Researcher: The target is a PsbP C-terminal domain-containing protein from Bacillota: MKKSNMLIYLFLILALMSCQTEEYKSHRFNYNYYSEKHFFSFEYPERWEISEDDASQFDRFPEKSPDFGLEILMGNEEEIKNSISIFEGVSPNMYIQDENLSKDDFLVNGEKKGYIYSNQFLLEKDNRVSKIILYDTNDDNFAWRYVIISAEKKFYNKNKKKIEKVLNSIDF

The starting nanobody, numbered sequentially like the target and not by an antibody scheme, is: EVQLVESGGGLVQAGGSLRLSCAASGSIFSDAVVGWYRQAPGKQRVVVASINSKGKTKYSNSVKGRFTISRDNAKNTVYLQMNSLKPEDTAVYYCWLAQLFSPAYWGQGTQVTVSS

Modeller: Every structure and binding outcome here is a prediction from a modelled interface, not a measurement.

Researcher: The first round changes the binder's asparagine 52 to leucine in CDR2 and tryptophan 96 to phenylalanine in CDR3. What happens?

Modeller: Computed binding goes down. Asn52 lies against the target's Phe142, and Trp96 against its Pro66 and Val90. The variant has no reliable pose. Losing a polar amide or shrinking a broad ring could each matter, but their effects cannot be separated.

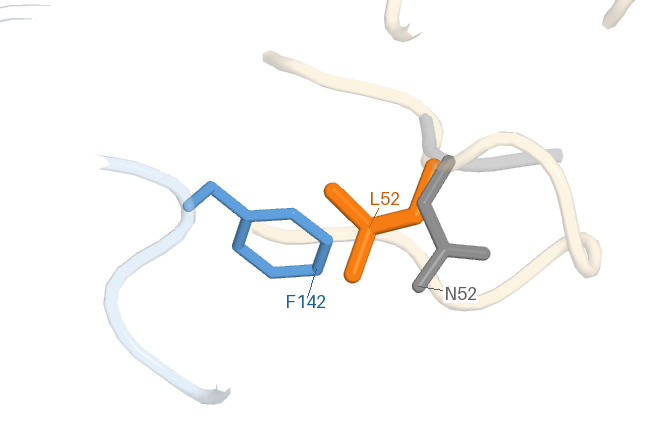
Asparagine 52 to leucine is overlaid on the earlier pose near target Phe142, with the old side chain gray, the new one orange and target residues blue. The close-ups each come from a single predicted structure, whose polar contacts are dashed; the description keeps to bonds found in a majority of the models.

Researcher: What about phenylalanine 101 to proline, in CDR3?

Modeller: It is predicted to bind worse. Phe101 touches the target's Ile96 and Tyr117. Proline removes the aromatic ring and constrains the backbone, either of which might explain why the variant cannot be placed with confidence.

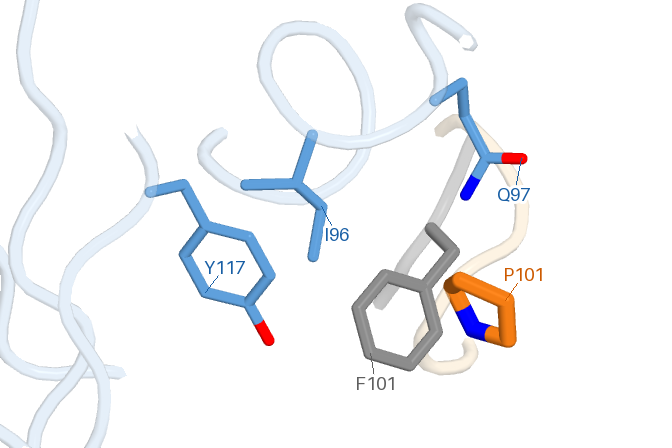
Phenylalanine 101 to proline is shown with target Ile96, Gln97 and Tyr117.

Researcher: And its neighbour, leucine 100 to phenylalanine?

Modeller: The modelled interface deteriorates. Leu100 nestles against the target's Leu134 and Trp144. Phenylalanine is also hydrophobic, but its rigid ring may fit that patch poorly. Its own contacts are uncertain.

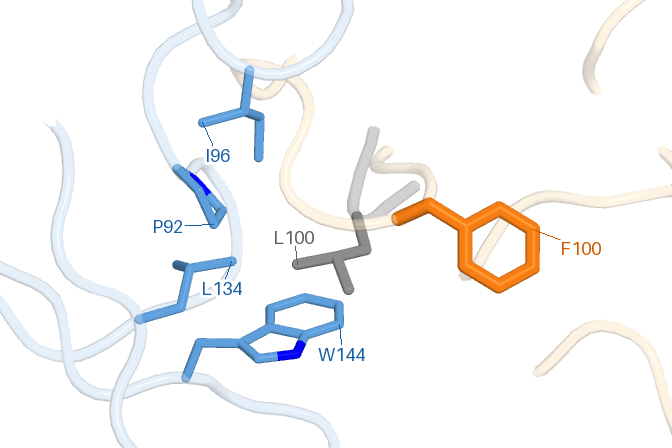
Leucine 100 to phenylalanine is overlaid on the earlier pose, with target Pro92, Ile96, Leu134 and Trp144.

Researcher: Suppose we change lysine 56 to methionine in CDR2 and alanine 98 to isoleucine in CDR3.

Modeller: That is expected to hurt. Lys56 only grazes the target's Phe142, while Ala98 rests on its Val90. No dependable pose emerges, so the lost charge, the added bulk or both could be responsible.

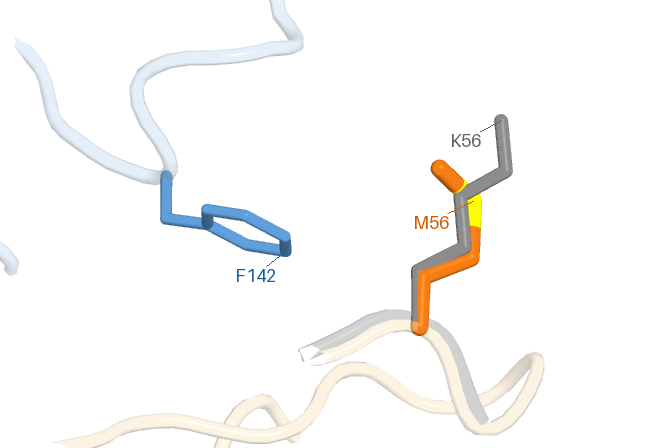
Lysine 56 to methionine is overlaid on the earlier pose beside target Phe142.

Researcher: How about lysine 54 to asparagine in CDR2, with alanine 98 to glycine?

Modeller: Computed binding goes up, and this becomes the incumbent. Neither residue at position 54 holds a steady target contact, and Gly98 merely brushes the target's Val90. Elsewhere, the binder's Asn52 gains a hydrogen bond to the target's Asp140 backbone, while framework Trp106 stops lying against target Glu63. The binder may settle differently, but neither edit can take the credit alone.

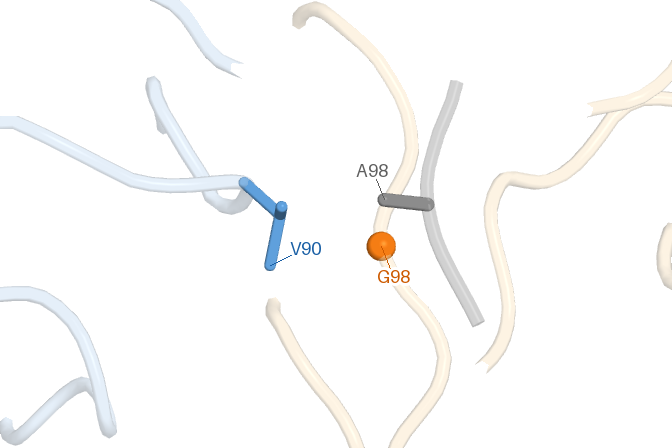
Alanine 98 to glycine is shown beside target Val90.

Researcher: Next come serine 50 to tyrosine in CDR2 and serine 102 to threonine in CDR3.

Modeller: The pair is predicted to bind far worse, with no trustworthy pose. Ser50 hydrogen-bonds to the target's Tyr34, whereas Ser102 only skims its Ser91 and Asn93. Crowding by the new tyrosine is plausible, though the threonine may contribute.

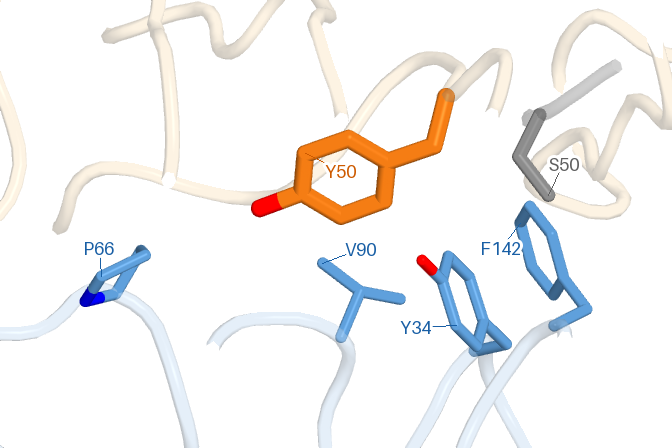
Serine 50 to tyrosine is shown with target Tyr34, Pro66, Val90 and Phe142.

Researcher: What does glycine 98 to arginine do?

Modeller: Computed binding drops sharply. Glycine sits just within reach of the target's Val90, and the arginine variant finds no convincing placement. I infer that this spot has little room for a long, charged side chain.

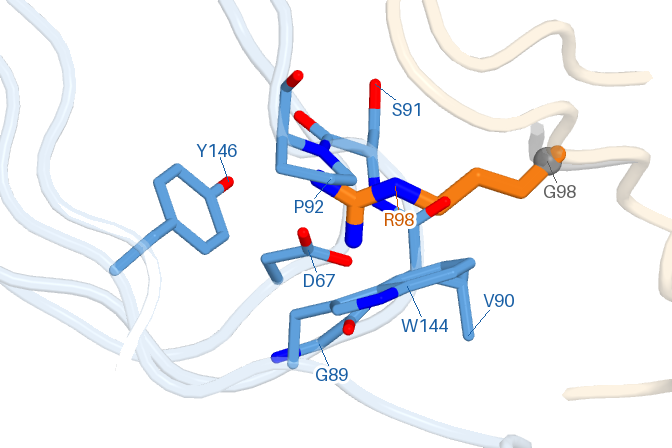
Glycine 98 to arginine is overlaid on the earlier pose, with target residues including Asp67, Val90 and Trp144.

Researcher: And asparagine 52 to serine?

Modeller: The modelled interface deteriorates greatly. Asn52 both bonds to the target's Asp140 backbone and leans on its Phe142. Serine may be too short to do both, although the variant's pose is too uncertain to tell.

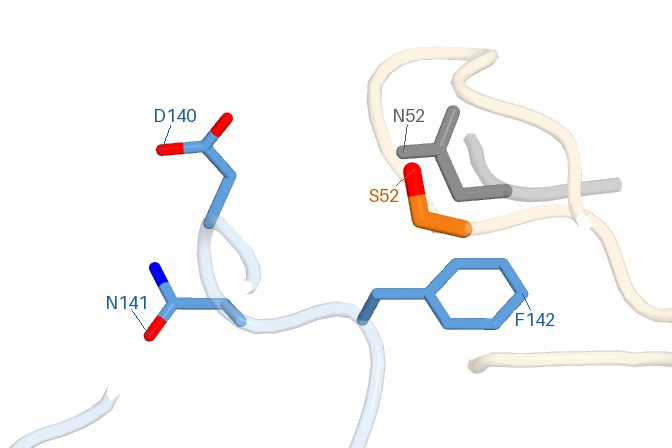
Asparagine 52 to serine is shown with target Asp140, Asn141 and Phe142.

Researcher: Take lysine 56 to leucine, together with proline 103 to serine in CDR3.

Modeller: They are expected to hurt. In the incumbent, Lys56 forms a salt bridge with the target's Asp140 and lies along its Phe142, while Pro103 meets its Asn93. Leucine cannot pair charges, and serine may loosen the loop. The new contacts are unresolved, and either edit could be the cause.

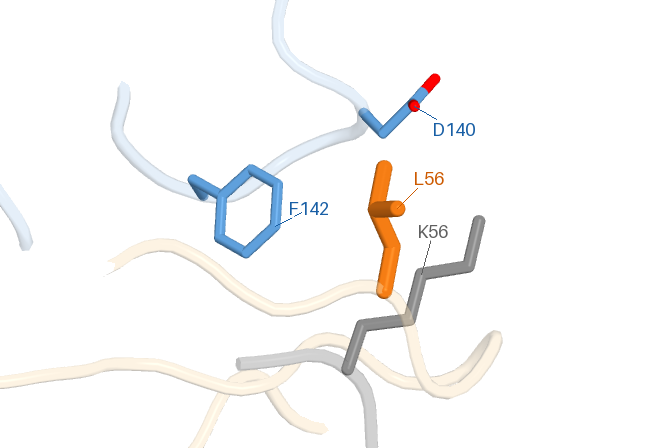
Lysine 56 to leucine is shown with target Asp140 and Phe142.

Researcher: What follows from alanine 104 to asparagine, in CDR3?

Modeller: Computed binding rises substantially, giving a new incumbent. Ala104 touches the target's Ser91 and bonds to it through its own backbone. Asn104 instead hydrogen-bonds to the target's Val90 backbone and Asn93, so an amide seems well suited to this polar edge. The binder's Val33, Gln44 and Ser50 also gain contact with target Asn141, Phe68 and Phe142 respectively.

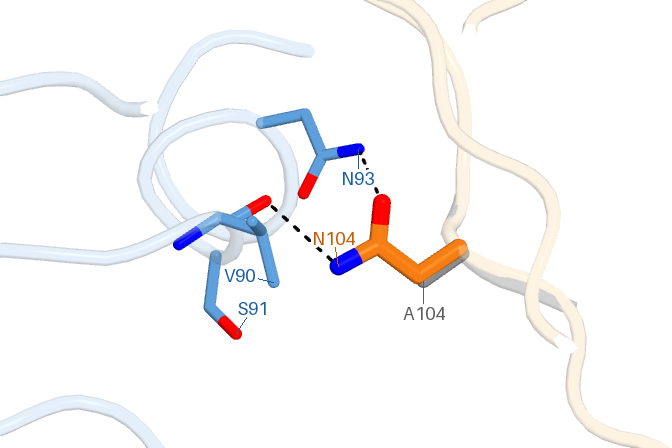
Alanine 104 to asparagine is shown with target Val90, Ser91 and Asn93, the old binder overlaid on the new pose.

Researcher: How does leucine 100 to proline fare?

Modeller: It is predicted to bind worse. Leu100 now spans the target's Ile96, Leu134 and Trp144, but proline reaches only Trp144. Since phenylalanine also lowers computed binding here, the patch appears to favor leucine's particular reach and shape.

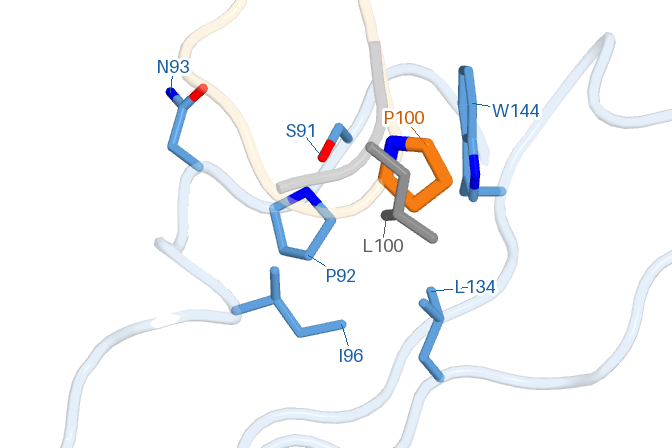
Leucine 100 to proline is shown with target residues including Ile96, Leu134 and Trp144.

Researcher: And glutamine 99 to serine, also in CDR3?

Modeller: The modelled interface improves, and the edit joins the incumbent. Gln99 hardly reaches the target's Asn93, whereas the backbone of Ser99 hydrogen-bonds to its Ser91. The binder's Leu100 gains a backbone bond to Asn93, and Asn104 settles against Ser91. Perhaps the smaller side chain lets the loop lie closer. The gain comes although binder Lys58 loses a salt bridge to target Asp139, and binder Asn61 and Ser62 lose hydrogen bonds to target Glu36 and Ser35.

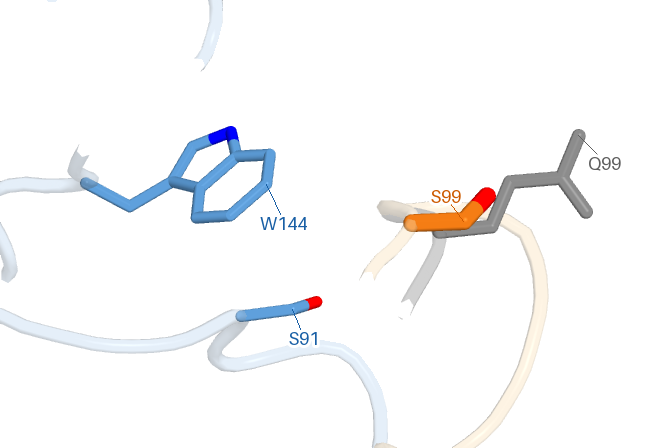
Glutamine 99 to serine is shown with target Ser91 and Trp144.

Researcher: What about glycine 55 to aspartate, in CDR2?

Modeller: Computed binding falls steeply. Neither residue steadily touches the target, so direct contacts do not explain it. The binder's Ser99 and Leu100 lose their backbone bonds, and Trp96 leaves the target's Trp144, though Phe101 and Asn104 pick up contacts with target Ile96 and Val90. The loop may need glycine's flexibility, or the negative charge may sit badly in a loop facing the target's Asp140.

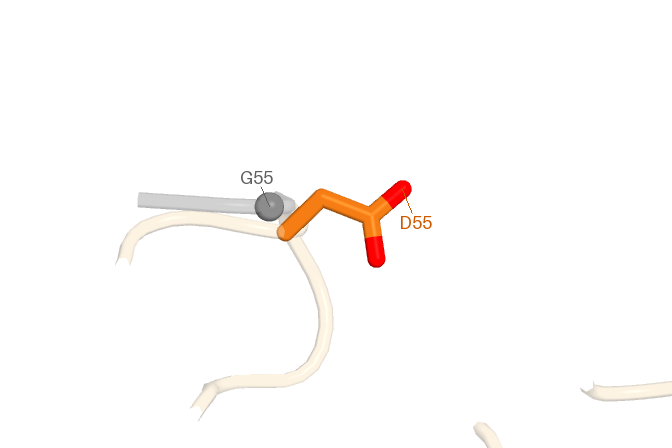
Glycine 55 to aspartate is shown, with no target residue near enough to draw.

Researcher: Consider asparagine 52 to tryptophan with lysine 58 to tyrosine, both in CDR2.

Modeller: This is predicted to bind much worse. Asn52 holds the target's Asp140 backbone and Phe142, and Lys58 lies against its Tyr34 and Phe142. Aromatic partners might seem natural there, but the variant has no credible pose. The rings may crowd the site, though neither can be singled out.

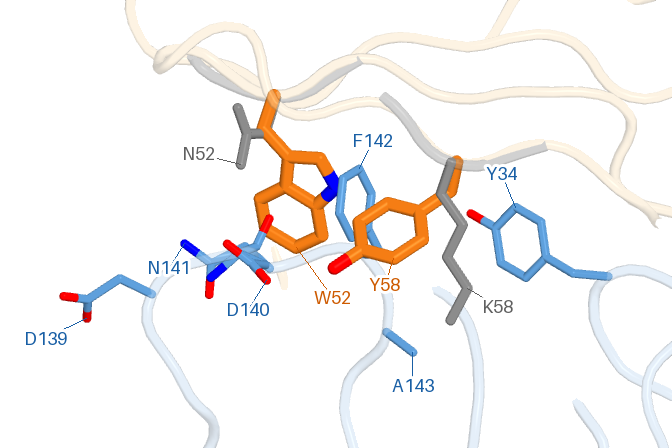
Asparagine 52 to tryptophan and lysine 58 to tyrosine are overlaid on the earlier pose, with target residues including Tyr34, Asp140 and Phe142.

Researcher: And serine 102 to alanine?

Modeller: Computed binding is essentially unchanged, so the incumbent stays. Ser102 glances off the target's Ser91 and Asn93, and alanine keeps only the faint Asn93 contact. The binder's Ser62 regains its bond to target Ser35. The hydroxyl at position 102 seems to add little.

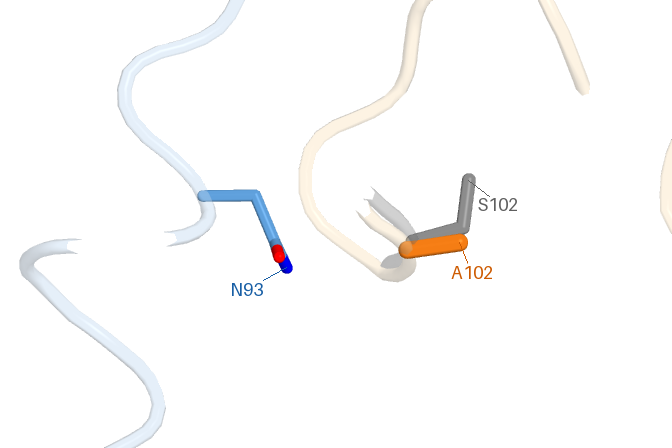
Serine 102 to alanine is shown beside target Asn93.

Researcher: What does asparagine 52 to serine do on the present incumbent?

Modeller: It is expected to hurt, by a smaller margin than before. Serine keeps contact with the target's Phe142 but loses the Asp140 backbone bond, supporting the idea that it is too short. CDR3 contacts shift too: Ser99 and Leu100 lose their backbone bonds and Trp96 parts from target Trp144, while Leu100, Ser102 and Asn104 gain contacts with target Ile96, Asn93 and Val90 respectively.

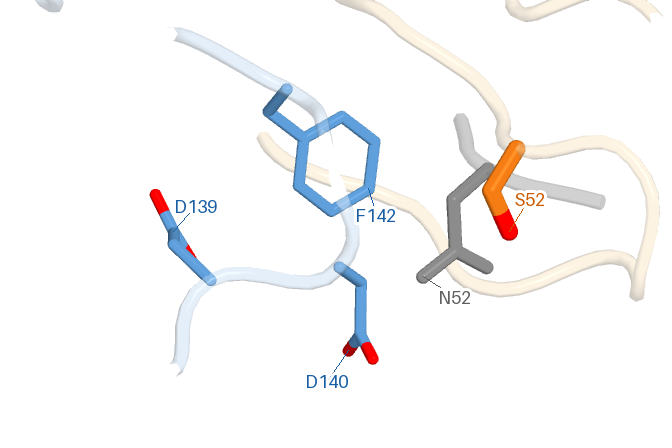
Asparagine 52 to serine is shown with target Asp139, Asp140 and Phe142.

Researcher: Which design is best overall?

Modeller: The one carrying lysine 54 to asparagine, alanine 98 to glycine, glutamine 99 to serine and alanine 104 to asparagine. It is predicted to bind far better than the start, with a confidently modelled interface. Its sequence is: EVQLVESGGGLVQAGGSLRLSCAASGSIFSDAVVGWYRQAPGKQRVVVASINSNGKTKYSNSVKGRFTISRDNAKNTVYLQMNSLKPEDTAVYYCWLGSLFSPNYWGQGTQVTVSS

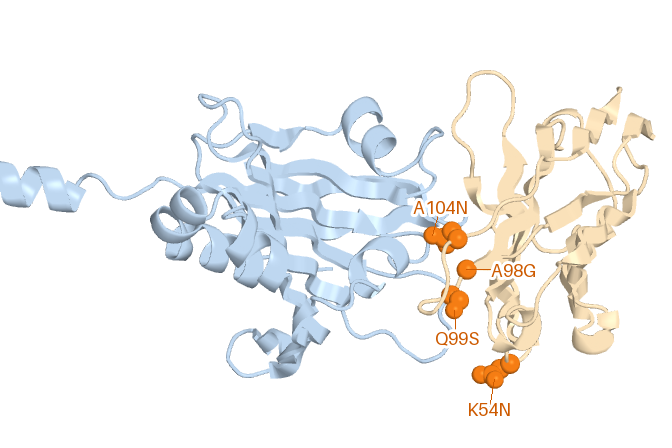
The final complex has the target in pale blue, the binder in pale orange and the side chains that differ from the start as orange spheres.

Researcher: So what does this target want from a binder?

Modeller: The predictions favor a CDR3 that hydrogen-bonds along the target's stretch from Val90 to Asn93, with small residues at binder positions 98 and 99 and an amide at 104. Beside these, hydrophobic contact comes from the binder's Leu100, against target Pro92, Leu134 and Trp144, and its Trp96, against Val90 and Trp144.

In CDR2, they favor asparagine at 52 for the target's Asp140 backbone, and glycine at 55. The best design also keeps Ser50 and Lys58 against target Tyr34 and Phe142, and Lys56 paired with Asp140, though these are only ever changed alongside other edits. The framework contributes as well, with Tyr37 and Trp106 on the target's Pro66, and Ser60, Asn61 and Lys64 along its Tyr34 to Glu36.

The predictions disfavor arginine at binder position 98, proline at 100 or 101, phenylalanine at 100, serine at 52 and aspartate at 55. Less certainly, they also argue against adding aromatic bulk to CDR2.